The target was archease from Anaerolineaceae.

Target sequence: MNAKQGFREIDHTADAALRIWGETLPLLFQQAALGLYALAGVRTQAGEVGSQFIHLQGKDAESLLVNFLSELLFILNEDKILCQIDRLEIHENSLTGKLKQEKVLQIQKEIKAVTYHRLKITHNGSYYQTDLVLDV

Starting antibody Fv, with its heavy chain (HC) and light chain (LC) each numbered sequentially: VH: QVQLVQSGAEVRKPGASVKVSCKASGDSFSSSLISWVRQAPGQGLEWMGSIVPILDETAYAQKFQGRVTITADESTSTAYMELSSLRSEDTAIYYCARTRFLSGAMDSWGKGTLVTVSS VL: DIQMTQSPSTLSASIGDRVTITCRASEGIRNLLAWYQQKPGKAPKLLIYKASSLHSGAPSRFSGSGSGTDFTLTISSLQPDDFATYYCQQGKGDPFTFGGGTKLEIK

Folding the sequences together gives this model.
Amino acid sequence: MNAKQGFREIDHTADAALRIWGETLPLLFQQAALGLYALAGVRTQAGEVGSQFIHLQGKDAESLLVNFLSELLFILNEDKILCQIDRLEIHENSLTGKLKQEKVLQIQKEIKAVTYHRLKITHNGSYYQTDLVLDV
Amino acid sequence: QVQLVQSGAEVRKPGASVKVSCKASGDSFSSSLISWVRQAPGQGLEWMGSIVPILDETAYAQKFQGRVTITADESTSTAYMELSSLRSEDTAIYYCARTRFLSGAMDSWGKGTLVTVSS
Amino acid sequence: DIQMTQSPSTLSASIGDRVTITCRASEGIRNLLAWYQQKPGKAPKLLIYKASSLHSGAPSRFSGSGSGTDFTLTISSLQPDDFATYYCQQGKGDPFTFGGGTKLEIK
């Protein structure tokens, strides 16, 4: 992994999985959000339709990531809104951010839930990394 | 709970600017969502904009875009709202309020600052 | 912008009455609806958030219901302290928008 941040789909027999990395924890969270939308095959109408501030807490970084992605998934399915991360700060398992909203035209694949299955965020001295399993 | 203390009443002429302050008591000002809402005499409530101090990020109602500037000073736990190019229809009480992130409910309000714009 | 239509604009009622005020959103807002009470010369006070959750310190005679686009504030037995103006507000996103208000008058 030579890029400073990114995501890619990895093989999983029953569900979908992503490998996600970033130089900082906020960058990893941002790549996780992009990966979620890419996996769902989301197509949007061009142009920002609004913005939203978000504040979430977790017991650890893994639960914060699940809470964050679950909120994005909820907004996607209930409101048909894709959230682009404009700003994100993470401090002591607390997340504060500003999201730009885009209207969703199509979702190709249903994602039912974000899971804790083997979720562990590690740091190798250069970047944070995790695998993420999504219930499809 | 959080208390919000606003600056005193202001009188201005058309074309001037006004800056209203909102000092928060208690913890967590920096990670709070602070909104500004105005109410013209005998009228309803109108959201103007919001700020999250730790992000230094704002959102503005389109009606006020370009005339309103919302800022925060974390060291004094104080939010500010500045409205420029004042008109007589800007005569109103200006409230600051703490807004809950997920619900959007405004659970604590300042007492309001009357701004009167008269020639 | 999400328009909030509140009715009635004025309501006359007697102490002890059951009072109902309605609020309609121009598009779905799930349960992200707040109710406020405002007395003359005072700031609004939060009564209900998330459509049906009673805010700390609000009297239990206040209740809220609804989801999607149609919402109701109910006062089960009207008290003298309840004569005020009531506003609904959607919390789904900016711009946050308010209903036009319902003035609750004695008689």

All structures and binding outcomes described here were computed, and none was measured in an assay.

## Trial 1: HC L55M

Predicted affinity for the HC L55M variant went down, and the parent was retained. In CDR-H2, Leu55 had rested against target Phe53, Arg87, Glu89, Thr96 and Gly97, with a backbone hydrogen bond to Arg87. Methionine reached target Lys98 but lost Phe53, Glu89 and that bond, while LC Asp94 lost its bond to the target Ser51 backbone. Branched leucine probably fitted these strands better than flexible methionine.

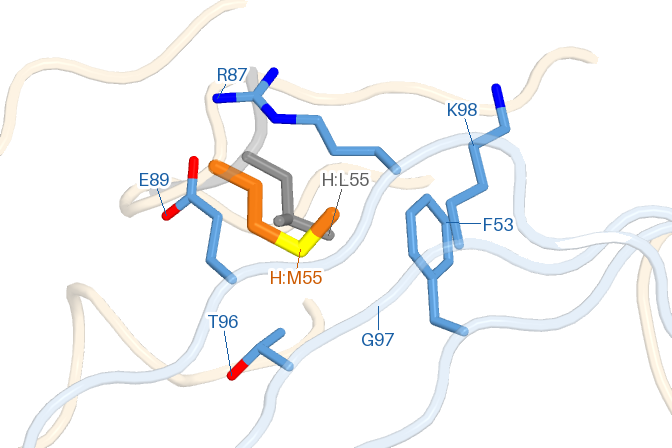
HC L55M beside target Phe53, Arg87, Glu89, Thr96, Gly97 and Lys98, with the old side chain gray, the new one orange and target residues blue. The close-ups each come from a single predicted structure, whose polar contacts are dashed; the discussion ignores those that don't recur across predictions.

## Trial 2: HC R100I

With respect to HC R100I, predicted binding improved, and the variant became the parent. Neither arginine nor isoleucine at this CDR-H3 position made lasting contact with the target, but nearby HC Leu102 gained contact with target Ile54. The benefit was presumably indirect, perhaps because the β-branched residue favored a better-fitting loop shape.

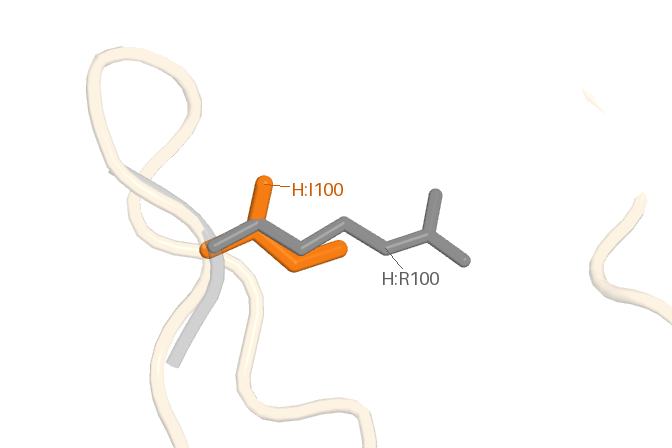
HC R100I, with no target residue near enough to be drawn.

## Trial 3: HC S50Y and E57Y

The paired HC S50Y and E57Y mutations seemed to hurt predicted binding badly and were discarded. Both lay in CDR-H2. Tyr50 met target Phe53, which serine had only grazed. Tyr57 kept the contacts with target Phe53, Arg87 and Lys98 and removed a negative charge near target Asp86, but forfeited the salt bridge to Lys98.

HC Thr58 also lost its backbone bond to Lys98, and HC Ala59 and LC Arg30 parted from target Phe53 and Phe74, respectively. New contacts, including a backbone bond from HC Asp56 to Arg87, did not compensate. Crowding or the missing salt bridge could have been responsible.

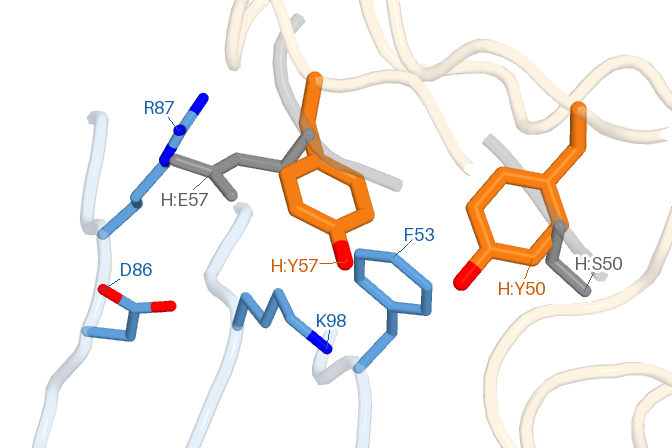
HC S50Y and E57Y with target Phe53, Asp86, Arg87 and Lys98.

## Trial 4: HC V52I and LC R30P

In the modelled complex, HC V52I with LC R30P was strongly affinity-reducing, so the parent stood. Val52 in CDR-H2 had lain against target Phe53. Arg30 in CDR-L1 had contacted the helical residues Phe74 and Glu78 of the target and formed a salt bridge with its Asp79. The variant could not be placed reliably on the target. Proline could not supply the charge pairing, and isoleucine may have crowded Phe53, but their effects were not separated.

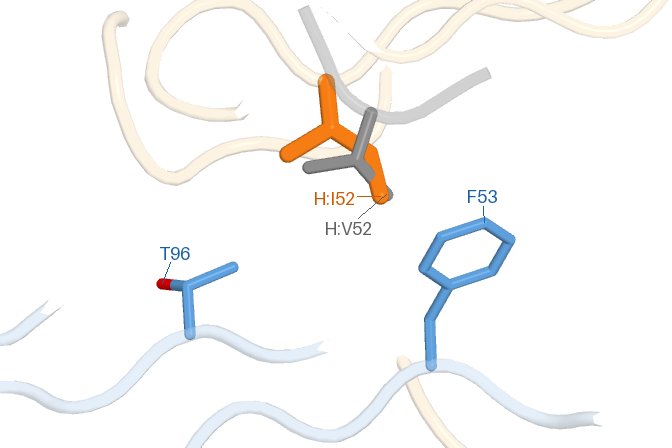
HC V52I with target Phe53 and Thr96.

## Trial 5: HC L55G

With HC L55G, the binder was expected to bind much less tightly, and the mutation was dropped. No dependable binding arrangement emerged. Glycine removed the side chain that had spanned target Phe53, Arg87, Glu89, Thr96 and Gly97, and may have loosened the backbone that bonded to Arg87. Together with the methionine result, this suggested that both the bulk and the shape of leucine mattered.

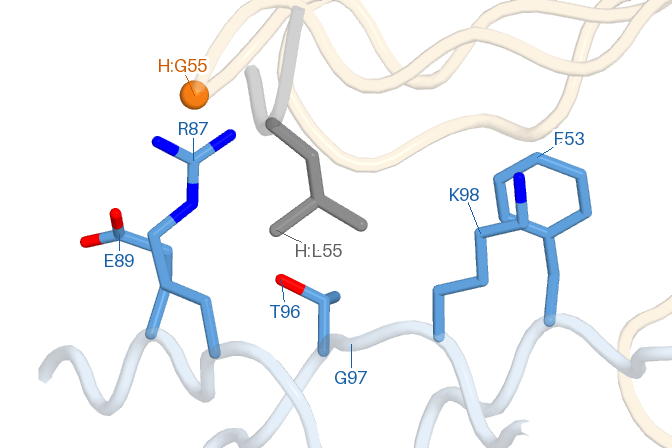
HC L55G with target Phe53, Arg87, Glu89, Thr96, Gly97 and Lys98.

## Trial 6: HC S31T

Introducing HC S31T increased predicted affinity for the target, and the mutation was carried forward. Ser31 in CDR-H1 had only brushed target His55, whereas threonine settled against it. The added methyl group probably closed a small gap while preserving the hydroxyl.

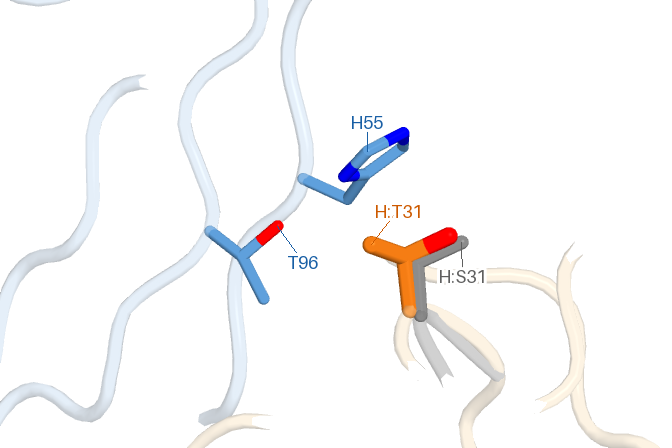
HC S31T with target His55 and Thr96.

## Trial 7: HC L102I

Predicted affinity for the HC L102I variant fell, leaving the parent unchanged. Leu102 in CDR-H3 had bridged target Ile54, on a strand, and Glu71, on a helix. Isoleucine lost Ile54 and made only glancing contact with target Leu56 and Glu71. Because the two side chains are isomers, the likely cause was shape, with branching nearer the backbone filling this space less well.

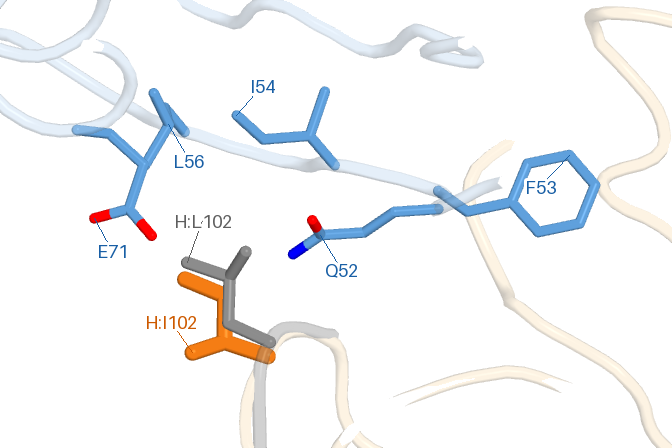
HC L102I with target Gln52, Phe53, Ile54, Leu56 and Glu71.

## Trial 8: HC L102I and S103Y

When HC L102I was combined with HC S103Y, predicted binding suffered severely, and neither was kept. Leu102 had contacted target Ile54 and Glu71, while Ser103 had no persistent target partner. The model gave no trustworthy placement for the variant. The loss exceeded that of L102I alone, suggesting that tyrosine did further harm in this background, possibly by distorting CDR-H3.

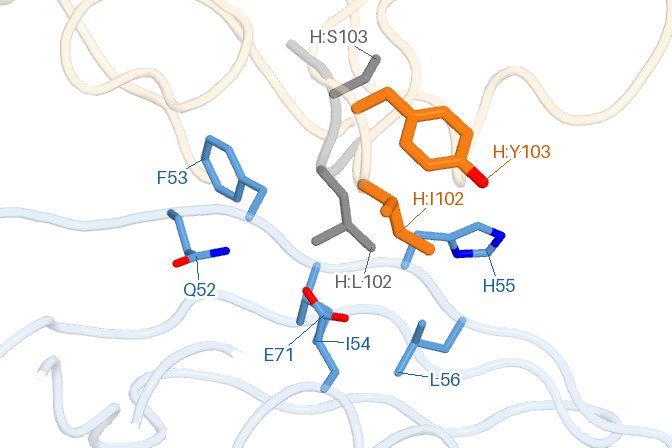
HC L102I and S103Y with target Gln52, Phe53, Ile54, His55, Leu56 and Glu71.

## Trial 9: HC S50D and T58N

The HC S50D and T58N pair appeared to weaken predicted binding greatly and was set aside. Asp50, like serine, scarcely reached target Phe53. Asn58 lacked the backbone hydrogen bond that threonine had made to target Lys98, and only skimmed Phe53 and Lys98. HC Leu55, HC Ala59 and LC Asp94 also lost interactions with target Arg87, Phe53 and Ser51, respectively. A carboxylate beside the nonpolar ring or a shifted CDR-H2 backbone could have explained the decline.

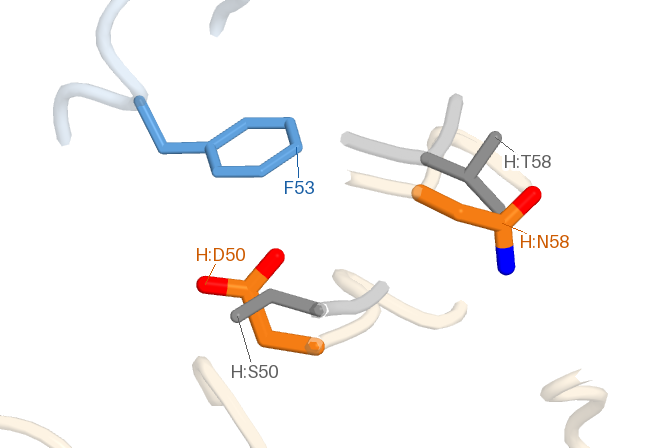
HC S50D and T58N with target Phe53.

## Trial 10: HC L102F and LC K92G

For the computed complex, HC L102F with LC K92G was a markedly affinity-reducing combination, and the parent was kept. Phe102 retained contact with target Glu71 but, like isoleucine before it, lost target Ile54. Gly92 in CDR-L3 gave up the contact and salt bridge that lysine had made with target Asp79, and LC Asp94 lost a hydrogen bond to target Ser51. Poorer nonpolar fit and lost charge pairing were both plausible causes.

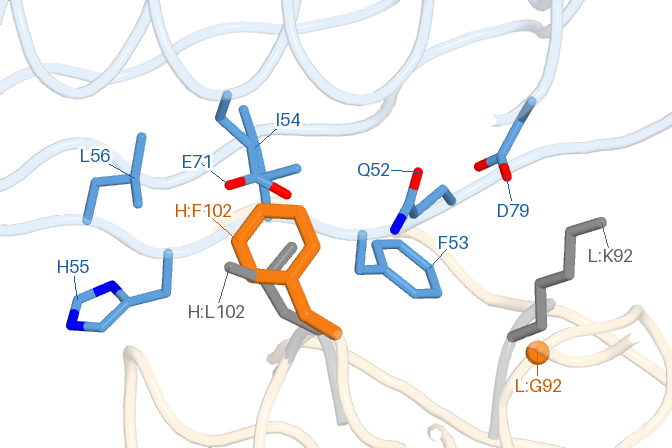
HC L102F and LC K92G with target Gln52, Phe53, Ile54, His55, Leu56, Glu71 and Asp79.

## Trial 11: HC F101L and LC D94Q

With HC F101L and LC D94Q, the binder was expected to bind far more weakly, so neither was adopted. Phe101 in CDR-H3 had lain along target Phe53, Ile54 and His55, and Asp94 in CDR-L3 had hydrogen-bonded to target Ser51. The variant's position on the target was too uncertain to assign new contacts, and this trial alone could not apportion the loss.

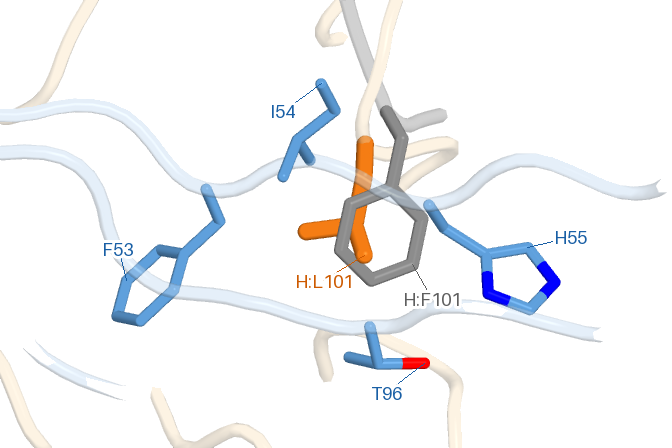
HC F101L with target Phe53, Ile54, His55 and Thr96.

## Trial 12: HC F101L

Introducing HC F101L alone sharply decreased predicted affinity, and the parent remained. Again, no credible bound arrangement was found. This mutation was therefore sufficient for a large loss, leaving the effect of LC D94Q unknown. Leucine preserved hydrophobicity but probably lacked the broad, flat face needed to cover target Phe53, Ile54 and His55.

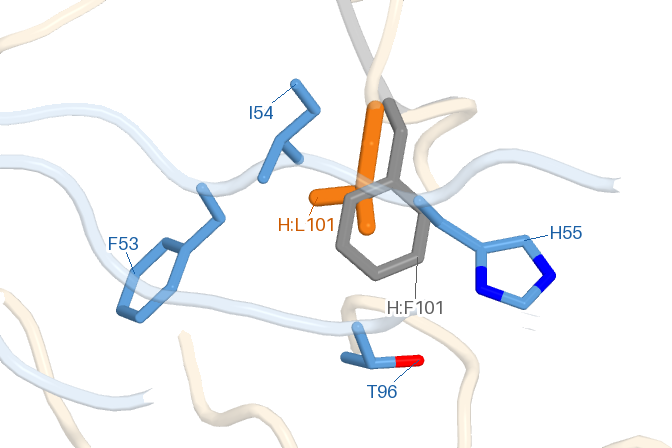
HC F101L on its own, with target Phe53, Ile54, His55 and Thr96.

## Trial 13: HC F101Y and LC P95V

Predicted affinity for the variant carrying HC F101Y and LC P95V went up, and it became the parent. Tyr101 preserved the aromatic contacts with target Phe53, Ile54 and His55. Position 95 in CDR-L3 had no consistent target contact as either proline or valine. However, LC Gly93 gained a backbone hydrogen bond to target Gln52, LC Asp94 bonded backbone to backbone with target Ser51, and HC Leu102 reached Gln52.

These gains came as HC Leu55 left target Phe53 and HC Thr58 lost its bond to target Lys98. Replacing proline may have freed CDR-L3 to align with the target strand, although neither mutation was tested alone.

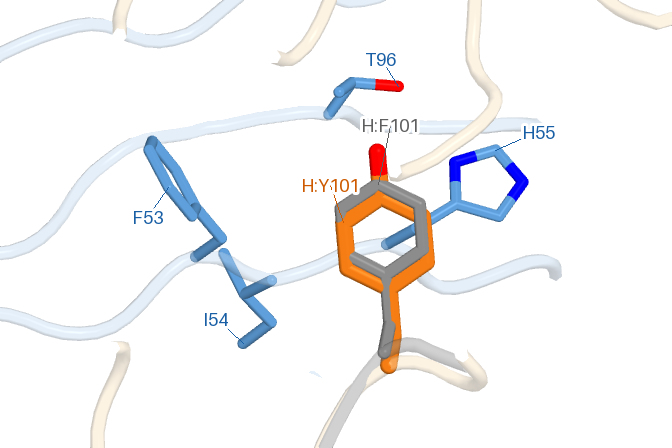
HC F101Y with target Phe53, Ile54, His55 and Thr96.

## Trial 14: HC Y101G

In the case of HC Y101G, predicted binding deteriorated greatly, and tyrosine was retained. Glycine removed the ring that had covered target Phe53, Ile54 and His55, and the complex could not be modelled with confidence. As with leucine, the result pointed to a need for an aromatic side chain here.

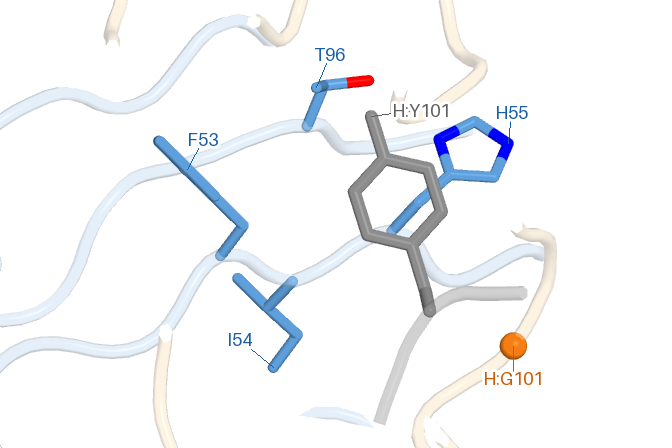
HC Y101G overlaid on the parent's pose, with target Phe53, Ile54, His55 and Thr96.

## Trial 15: LC D94W

The LC D94W mutation seemed to harm predicted binding substantially and was not kept. Asp94 had contacted target Ser51, Gln52 and Phe53. Tryptophan kept a hydrogen bond to Ser51, stayed against Phe53 and reached target Lys98, but lost Gln52 and the backbone pairing with Ser51. HC Leu55 regained Phe53, while HC Glu57, HC Ala59 and LC Arg30 lost contact with target Arg87, Phe53 and Phe74, respectively. The bulky indole probably displaced CDR-L3 and shifted the wider interface.

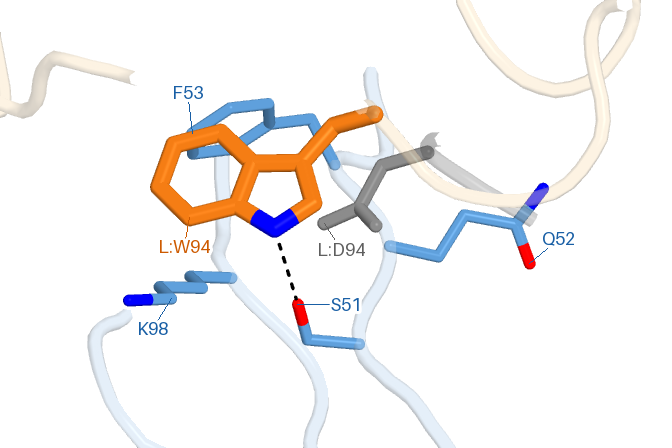
LC D94W with target Ser51, Gln52, Phe53 and Lys98.

## Final design and target preferences

The best design came from trial 13 and carried HC S31T, R100I and F101Y with LC P95V. Its interface was modelled with confidence, and its predicted binding was far better than that of the starting antibody.

Final sequence: VH: QVQLVQSGAEVRKPGASVKVSCKASGDSFSTSLISWVRQAPGQGLEWMGSIVPILDETAYAQKFQGRVTITADESTSTAYMELSSLRSEDTAIYYCARTIYLSGAMDSWGKGTLVTVSS VL: DIQMTQSPSTLSASIGDRVTITCRASEGIRNLLAWYQQKPGKAPKLLIYKASSLHSGAPSRFSGSGSGTDFTLTISSLQPDDFATYYCQQGKGDVFTFGGGTKLEIK

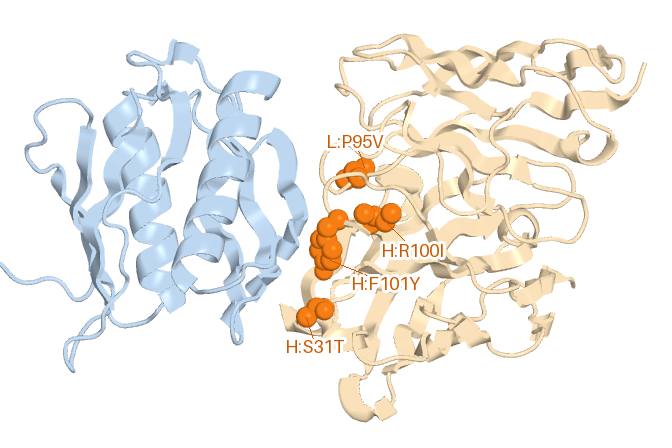
The final complex, with the target pale blue, the binder pale orange and side chains differing from the start as orange spheres.

The predictions favored close coverage of the target strand from Ser51 to His55. Target Phe53 was surrounded by HC Leu33, Val52, Glu57, Ala59 and Tyr101 and by LC Asp94. The clearest preferences were an aromatic ring at HC 101, leucine at HC 55 against target Glu89, Thr96 and Gly97, and leucine at HC 102 between target Gln52 and Glu71. Threonine at HC 31 suited target His55, and isoleucine at HC 100 appeared to help indirectly.

Around this core, the favored design paired HC Glu57 with target Arg87 and Lys98, and LC Arg30 with target Asp79. LC Gly93 and Asp94 supplied backbone bonds to target Gln52 and Ser51. Support for the salt bridges was less direct, since they were removed only in double mutants, as was also the case for LC Lys92.

The predictions disfavored losing the ring at HC 101, substituting even similar hydrophobic residues for the leucines at HC 55 and 102, and placing a bulky side chain at LC 94 where it could disturb backbone pairing with the target.